The target is UPF0235 protein CO073_04015, from the Parcubacteria group.

Target sequence: MPKKIIEIKVIPRSKENKVIEEGDNKLKVKLTAPPVDNKANFALVDILAEHYQVRRGQIAIISGVKDRNKKVQIEL

Starting nanobody, numbered sequentially along the chain: EVQLAESGGGLVEPGGSLRLSCAASGRISSLVLMGWGRQAPGKQRELVATIFNDGSTDYVDSVKGRFTISRDNAKNTVYLQMNSLKPEDTAVYYCNASNGFTYNLGLFSWGQGTQVTVSS

Here is the predicted structure of the unmutated complex.
Amino acid sequence: MPKKIIEIKVIPRSKENKVIEEGDNKLKVKLTAPPVDNKANFALVDILAEHYQVRRGQIAIISGVKDRNKKVQIEL
Amino acid sequence: EVQLAESGGGLVEPGGSLRLSCAASGRISSLVLMGWGRQAPGKQRELVATIFNDGSTDYVDSVKGRFTISRDNAKNTVYLQMNSLKPEDTAVYYCNASNGFTYNLGLFSWGQGTQVTVSS
């Protein structure tokens, strides 16, 4: 399965969950989830799975797990 | 590189209990998760239980309420307490770990496995 690396800027504690495309392999992701522990990371995986129509097992935060600037691997 | 060493498998009667242990060593400071998978004969490996670096946990539905994953951070060791065991829990149980936040089995480090057999 092809693998894609996406650079993501997470904006936590937003009014809505929203994916905003900002160029090739770059997203800004607004999350209602708070930026504590892994709550934003769980929410990010869920919103990306819906956005790309893939299962959770096809998504991995491979860099920036504790950072708002993340690299995410997606198998499409 | 992370090394994982499992122990605690064995033969037990239905309804019995076992506790699995997995010690992690090597480059462990970047681990985001540790956990357990299992592989029954003729089946694909499946995730069983995961514990994340914030203490949150996730379980496959078939073990909820019966299995408990826990971690001793001082020993870099995770445990799987398995209660009310059923014959369908028979499998090789593998410890796993990842420095990514993921459920993708291909991104995990895996231990060598410990056999759990539930039979009368």

Every structure and outcome here was predicted by computer, and none was tested at the bench.

The first mutant combined V32->W in the nanobody's CDR1 with F52->M and D54->H in CDR2. V32 had rested on the target's V65 and F52 on its F42, while D54 had hydrogen-bonded to its N38, close to the like-charged D37. These edits were predicted to destabilize the complex severely. No reliable pose emerged, so the damage could not be traced to any one of them.

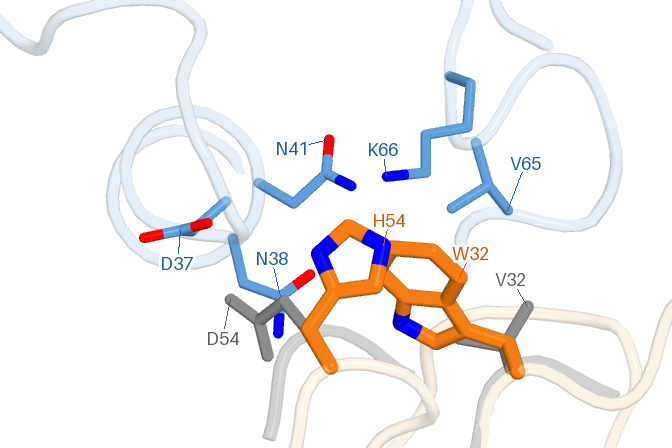
D54->H and V32->W near the target's D37, N38 and V65, with old side chains gray, new ones orange and target residues blue. Here and below, any dashes link polar atoms that lie close in one sampled model; the text counts only contacts that most of the models share.

Next came S56->G in CDR2 and F101->I in CDR3. S56 had touched the target's F42. F101 had nestled among the target's N38, N41, F42, V45, I61 and V65, pairing backbones with I61. The mutant was expected to be a much weaker binder. Glycine made no lasting contact, and isoleucine kept the backbone bond but missed N38 and V45, perhaps too short to replace the ring.

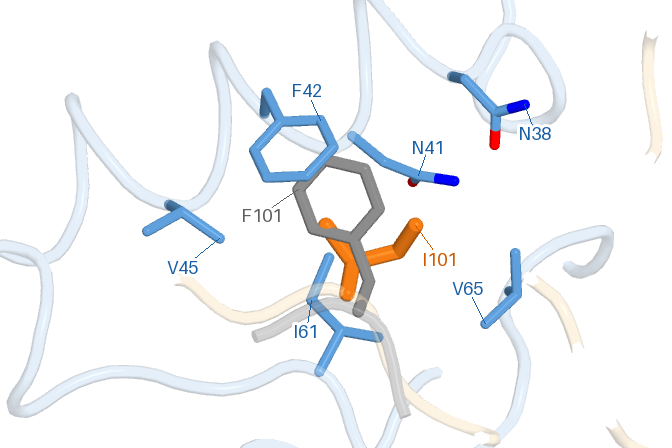
F101->I among the target's N38, F42, V45 and I61.

Another mutant paired F101->M, at that same site, with I28->V in CDR1, which had no stable contact with the target. The prediction was a greatly destabilized complex, with no dependable pose. Since I28 lay outside the interface, trading a rigid ring for flexible methionine was the likelier cause.

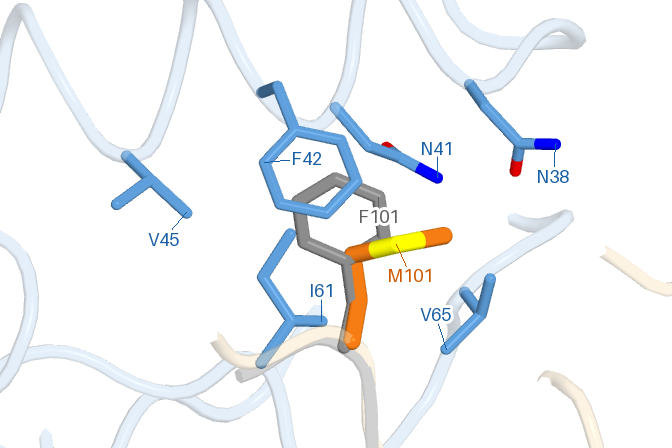
F101->M with the target's F42, V45, I61 and V65.

S56->I was then tried with Y103->F. The serine had leaned on the target's F42, and the CDR3 tyrosine had both packed against and hydrogen-bonded to the target's R56. Together they were predicted to stabilize the complex, and this mutant became the baseline. I56 covered the target's N38, K39 and F42, while F103 gave up the hydrogen bond but touched both R56 and F42. More nonpolar surface around that helical phenylalanine may have helped, though neither edit was tested alone.

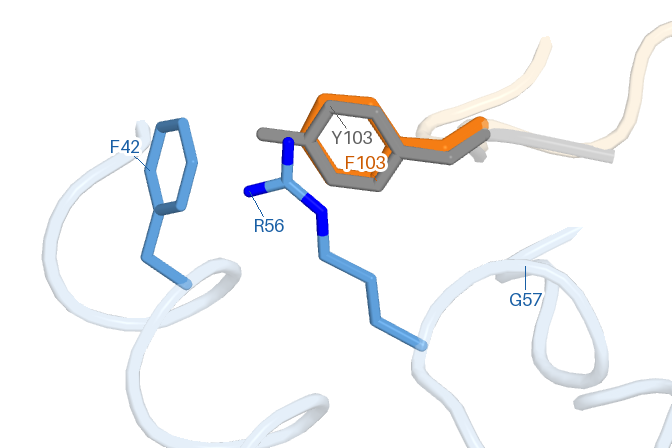
Y103->F beside the target's F42 and R56.

On this baseline, N53->D altered a CDR2 hydrogen-bond partner of the target's N38, and L107->R replaced a CDR3 leucine that grazed its A60 and Q73. A far weaker binder was expected. The mutant had no convincing pose, leaving no contacts to explain why.

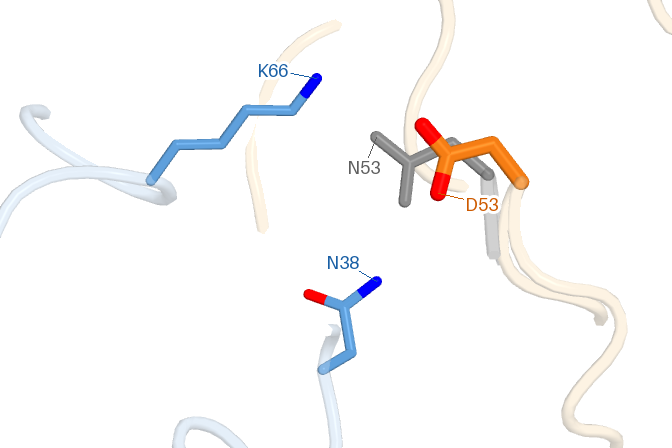
N53->D, overlaid on the baseline pose, near the target's N38 and K66.

D54->L, I56->M and L107->W followed. D54 had bonded to the target's N38, I56 had covered N38, K39 and F42, and L107 had sat at the rim. The trio was predicted to destabilize the complex heavily, and its placement was uncertain. Leucine's side chain cannot make aspartate's hydrogen bonds, which may have been part of the cost.

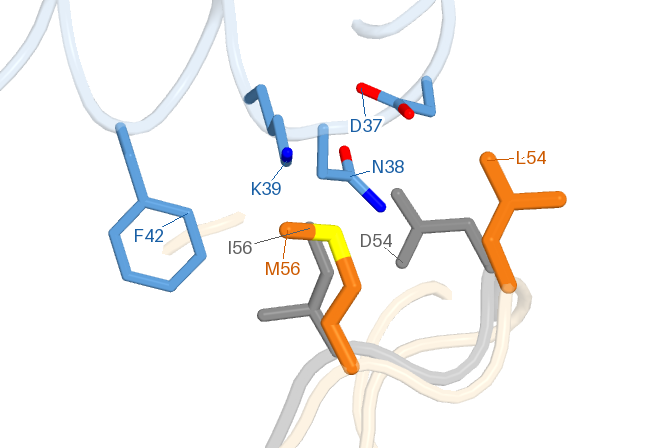
I56->M and D54->L, overlaid on the baseline pose, by the target's N38, K39 and F42.

The next pair was D58->P and T102->V. In the baseline, D58 of CDR2 formed a salt bridge with the target's R56, and T102 of CDR3 bonded to the backbone of its I59 while resting on A60. This mutant was expected to bind far more weakly, and no trustworthy pose was found. The edits removed a charge and a hydroxyl, and proline may also have distorted the nanobody's backbone.

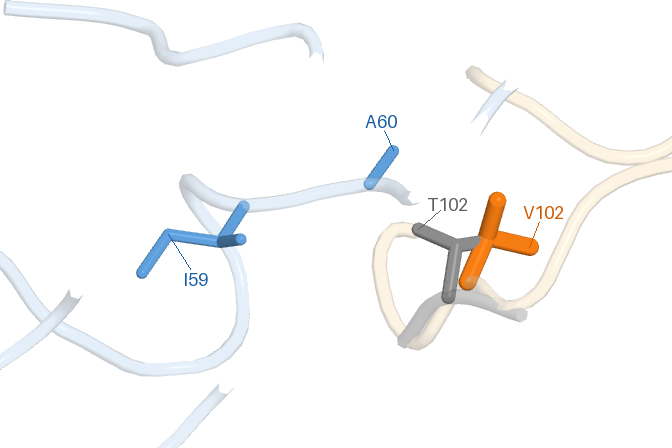
T102->V next to the target's I59 and A60.

I56->S undid the earlier edit over the target's N38, K39 and F42, and came with L107->R, at the fringe near its A60 and Q73. Predicted stability was essentially unchanged, and the baseline stayed. Serine only brushed N38 and F42, and the nanobody's N53 lost its bond to N38, but arginine lay on the target's I62 and hydrogen-bonded to Q73. Either gains offset losses, or neither position mattered much.

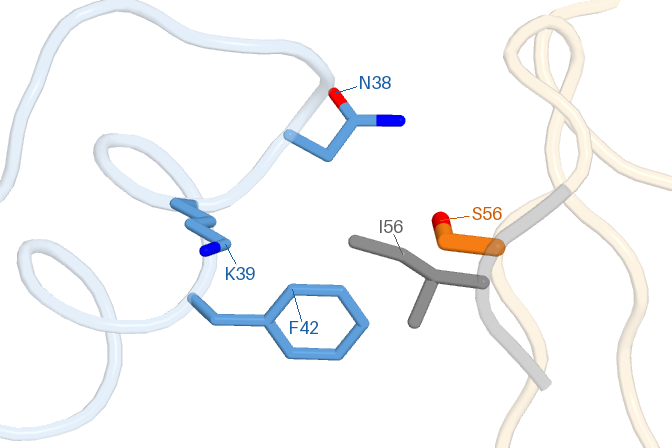
I56->S with the target's N38, K39 and F42.

F52->S, T102->N and F103->L were made together. F52 had contacted the target's N38 and F42, T102 its I59 and A60, and F103 its F42 and R56. The complex was predicted to be much less stable, with no well-defined pose. Removing both of these rings from F42 was a plausible reason.

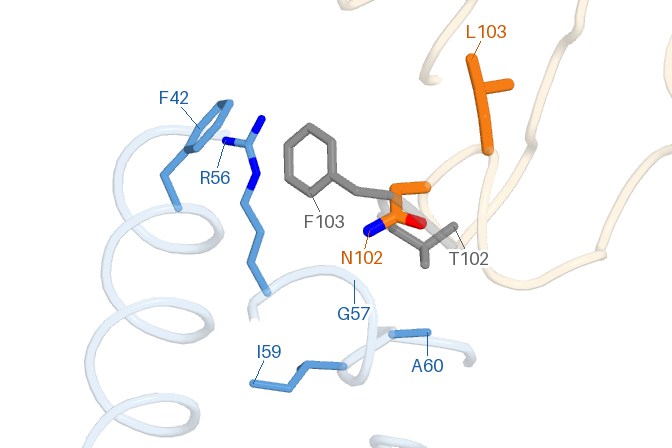
T102->N and F103->L, overlaid on the baseline pose, near the target's F42, R56, I59 and A60.

In CDR3, G100->A changed a glycine that skimmed the target's I61 and V65, and F101->L changed the ring lodged between its helix and strand. The expectation was a much weaker binder. Alanine reached the target's I62, while leucine kept most of the ring's contacts but missed V45, and the nanobody's I56 slipped off K39. As with isoleucine, the smaller side chain probably left the hollow underfilled.

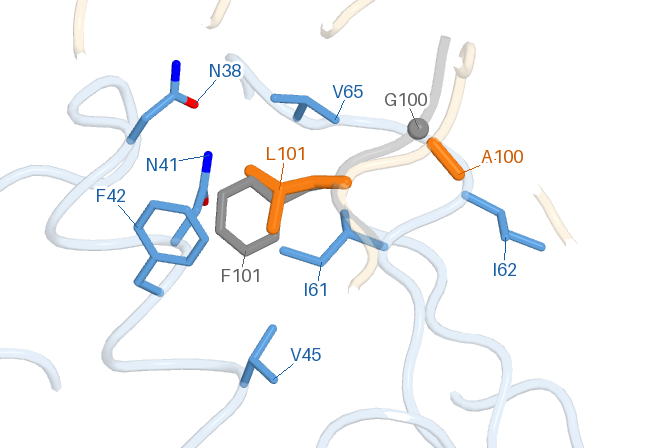
F101->L and G100->A among the target's F42, V45, I61 and I62.

F101->G, F103->I and N104->L also lay in CDR3. Both rings had packed against the target's F42, and N104 had hydrogen-bonded to its G57 backbone and E75. A large destabilization was predicted, and the nanobody found no clear position. The loop had presumably lost too much of both its packing and its polar bonding.

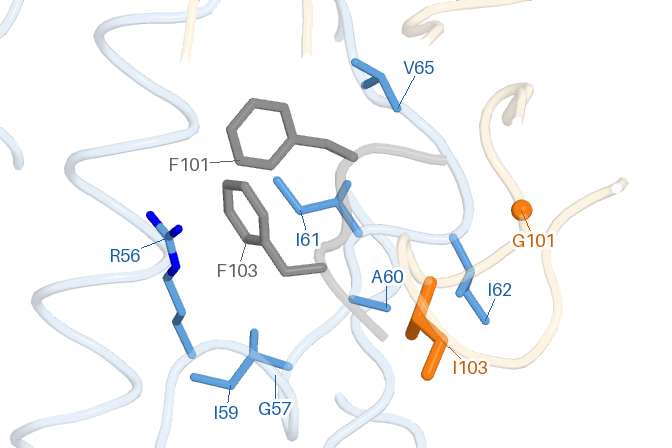
F101->G and F103->I, overlaid on the baseline pose, along the target's R56, I59, I61 and V65.

Back in CDR2, D54->S and I56->V shortened two residues that met the target's N38, with I56 also reaching K39 and F42. This mutant was expected to be a far weaker binder. Serine still bonded to N38 but no longer to its backbone, valine touched only F42, and the nanobody's N53 let go of N38. Since serine at 56 had been tolerated alongside R107, suspicion fell mainly on losing D54.

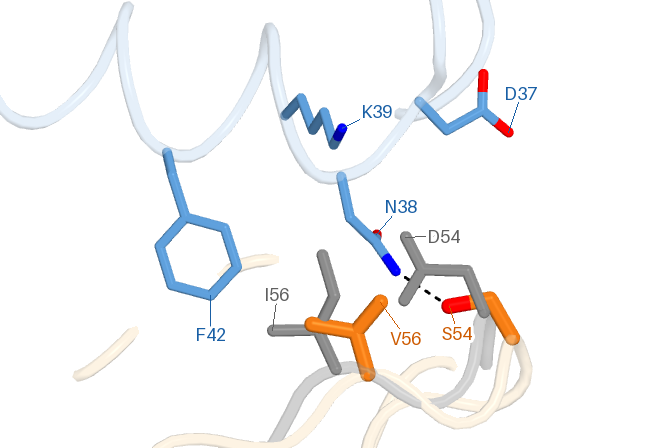
I56->V and D54->S around the target's N38, K39 and F42.

Then came D58->Y, F101->Q and F103->D. D58 and F103 had both engaged the target's R56, and F101 had filled the hollow by its F42 and I61. The edits were predicted to destabilize the complex greatly, leaving no credible pose. Polar side chains likely suited those greasy surfaces poorly, and the original salt bridge was gone too.

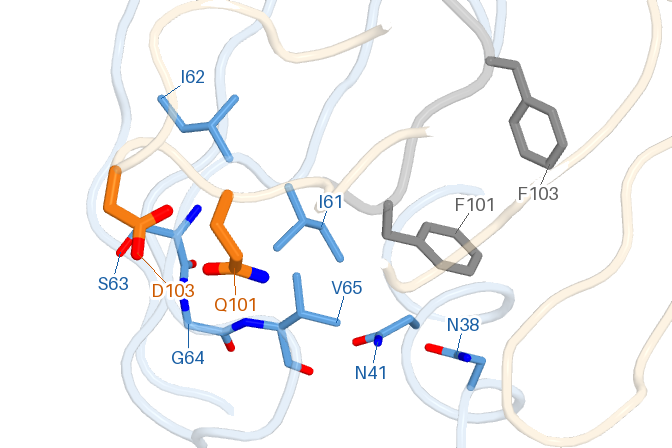
F101->Q and F103->D, overlaid on the baseline pose, near the target's N38, N41, I61 and V65.

F52->V, G100->F and F103->S rearranged the aromatic residues. F52 and F103 had flanked the target's F42, and G100 had lightly touched its I61 and V65. Much weaker binding was expected. Valine kept F52's partners and F100 met the target's I62, but S103 left F42 and R56 to bond with the G57 backbone. The nanobody also lost D58's salt bridge, D54's bond to the N38 backbone and F101's contact with V65, suggesting a shifted fit.

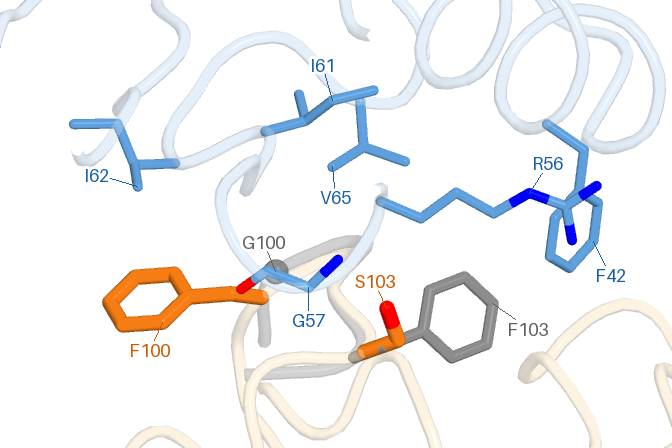
F103->S and G100->F with the target's F42, R56, G57 and I62.

G100->V enlarged that same glycine, while F103->Y restored the hydroxyl on the ring against the target's F42 and R56. The pair was predicted to destabilize the complex. Valine reached the target's I62 and tyrosine kept the ring contacts, but without its former hydrogen bond. The nanobody's N53, I56 and D58 parted from N38, K39 and R56 respectively, so the added bulk may have nudged CDR2 away.

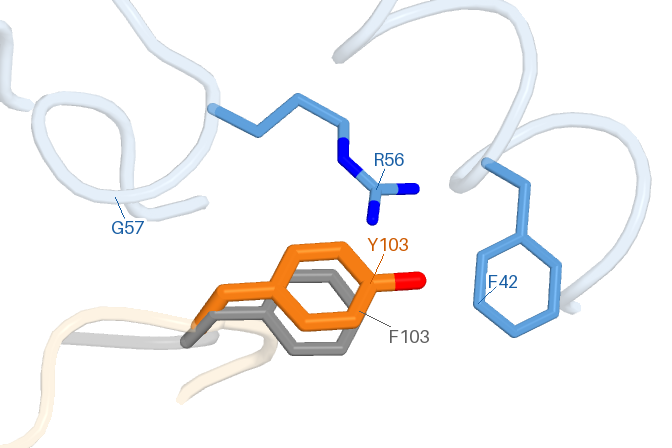
F103->Y beside the target's F42 and R56.

I56->V, F101->N and L107->E changed, in turn, residues lying on the target's K39, in the hollow by its V45, and at the rim near its Q73. The mutant was expected to be a far weaker binder, and its pose was unresolved. A small polar asparagine was probably a poor substitute for F101.

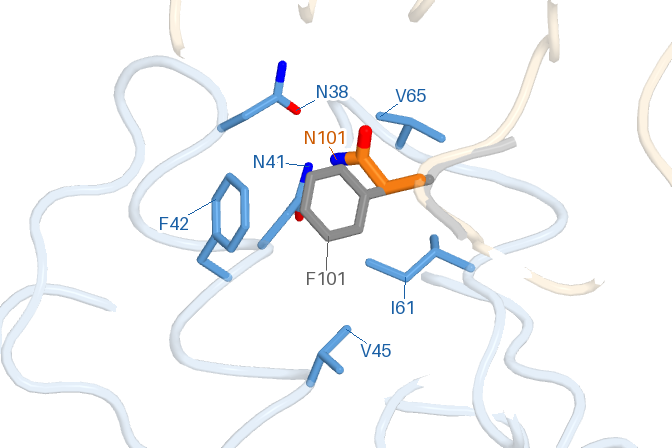
F101->N, overlaid on the baseline pose, among the target's F42, V45, I61 and V65.

D58->A and T102->S revisited the salt bridge to the target's R56 and the hydrogen bond to its I59 backbone. A sharp drop in stability was predicted. Alanine had no lasting contact, and serine stayed on A60 but lost the bond despite keeping a hydroxyl. Threonine's methyl group may have held that hydroxyl in position, though the missing salt bridge could equally explain the result.

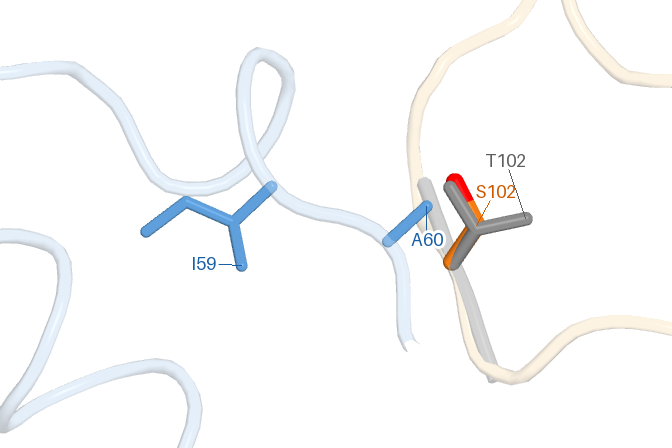
T102->S against the target's I59 and A60.

V32->I, N53->D and G100->A made one edit in each CDR. V32 had packed on the target's V65, N53 had bonded to its N38, and G100 had skimmed I61 and V65. This mutant was expected to be a stronger binder and became the new baseline. I32 stayed on V65, D53 kept the N38 bond and added a salt bridge to the target's K66, and A100 packed against I62. Charge pairing and snugger packing probably contributed, though no edit was isolated. N53->D and G100->A had both appeared in much weaker predicted binders, so their companions seemed to matter.

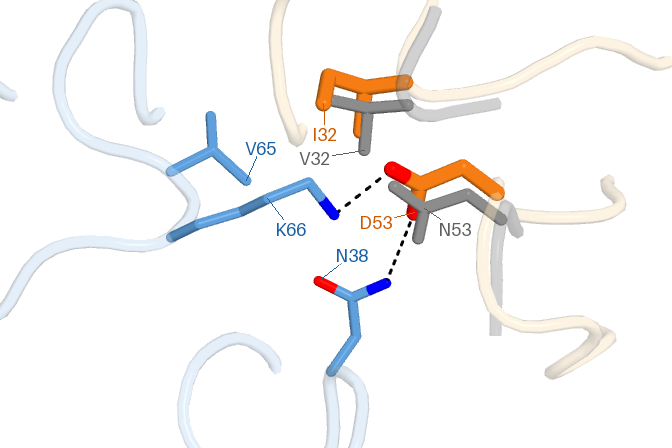
N53->D and V32->I with the target's N38, V65 and K66.

I56->S and L107->R were tried again on this baseline, where I56 covered the target's N38, K39 and F42, and L107 grazed its A60, I62 and Q73. They were predicted neither to stabilize nor to destabilize the complex appreciably, and were not kept. Serine made only glancing contacts, while arginine packed on A60 and I62 and bonded to Q73, perhaps again an even trade.

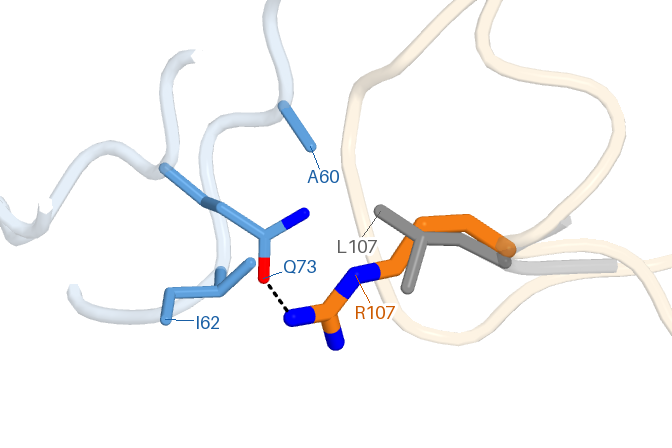
L107->R near the target's A60, I62 and Q73.

The best design overall therefore carried V32->I, N53->D, S56->I, G100->A and Y103->F. It had a confidently modelled interface and was expected to be a much stronger binder than the starting nanobody.

Final sequence: EVQLAESGGGLVEPGGSLRLSCAASGRISSLILMGWGRQAPGKQRELVATIFDDGITDYVDSVKGRFTISRDNAKNTVYLQMNSLKPEDTAVYYCNASNAFTFNLGLFSWGQGTQVTVSS

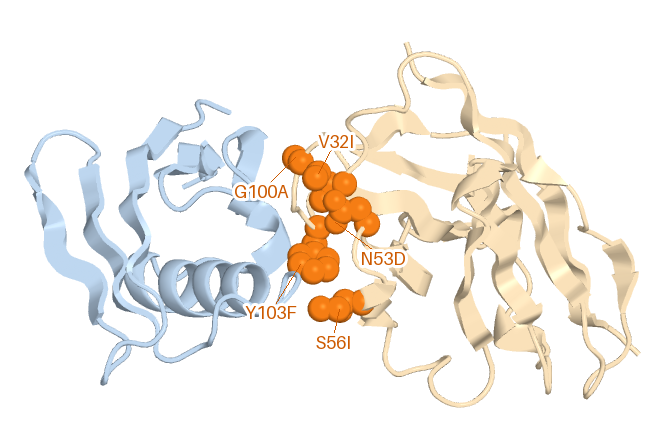
The final complex, with the target pale blue, the nanobody pale orange and side chains changed from the start as orange spheres.

For this target, the predictions favored a phenylalanine at nanobody position 101, filling the hollow lined by the target's F42, V45, I61 and V65 and pairing backbones with I61. Every mutant that replaced it fared far worse, although each carried other edits. They also favored F52 and F103 around the target's F42, and modest nonpolar side chains at 32 and 100 against its V65 and I62.

Around that core, the preferred nanobody residues were polar: D53 and D54 holding the target's N38, D53 and D58 pairing with its K66 and R56, and T102 and N104 bonding to its I59 and G57 backbones, with N104 also reaching E75. Positions 56 and 107 allowed some choice, as isoleucine with leucine and serine with arginine did about equally well. The predictions argued against shrinking the aromatic residues or making them polar, going beyond alanine at 100, and giving up the polar contacts at 54, 58 and 102.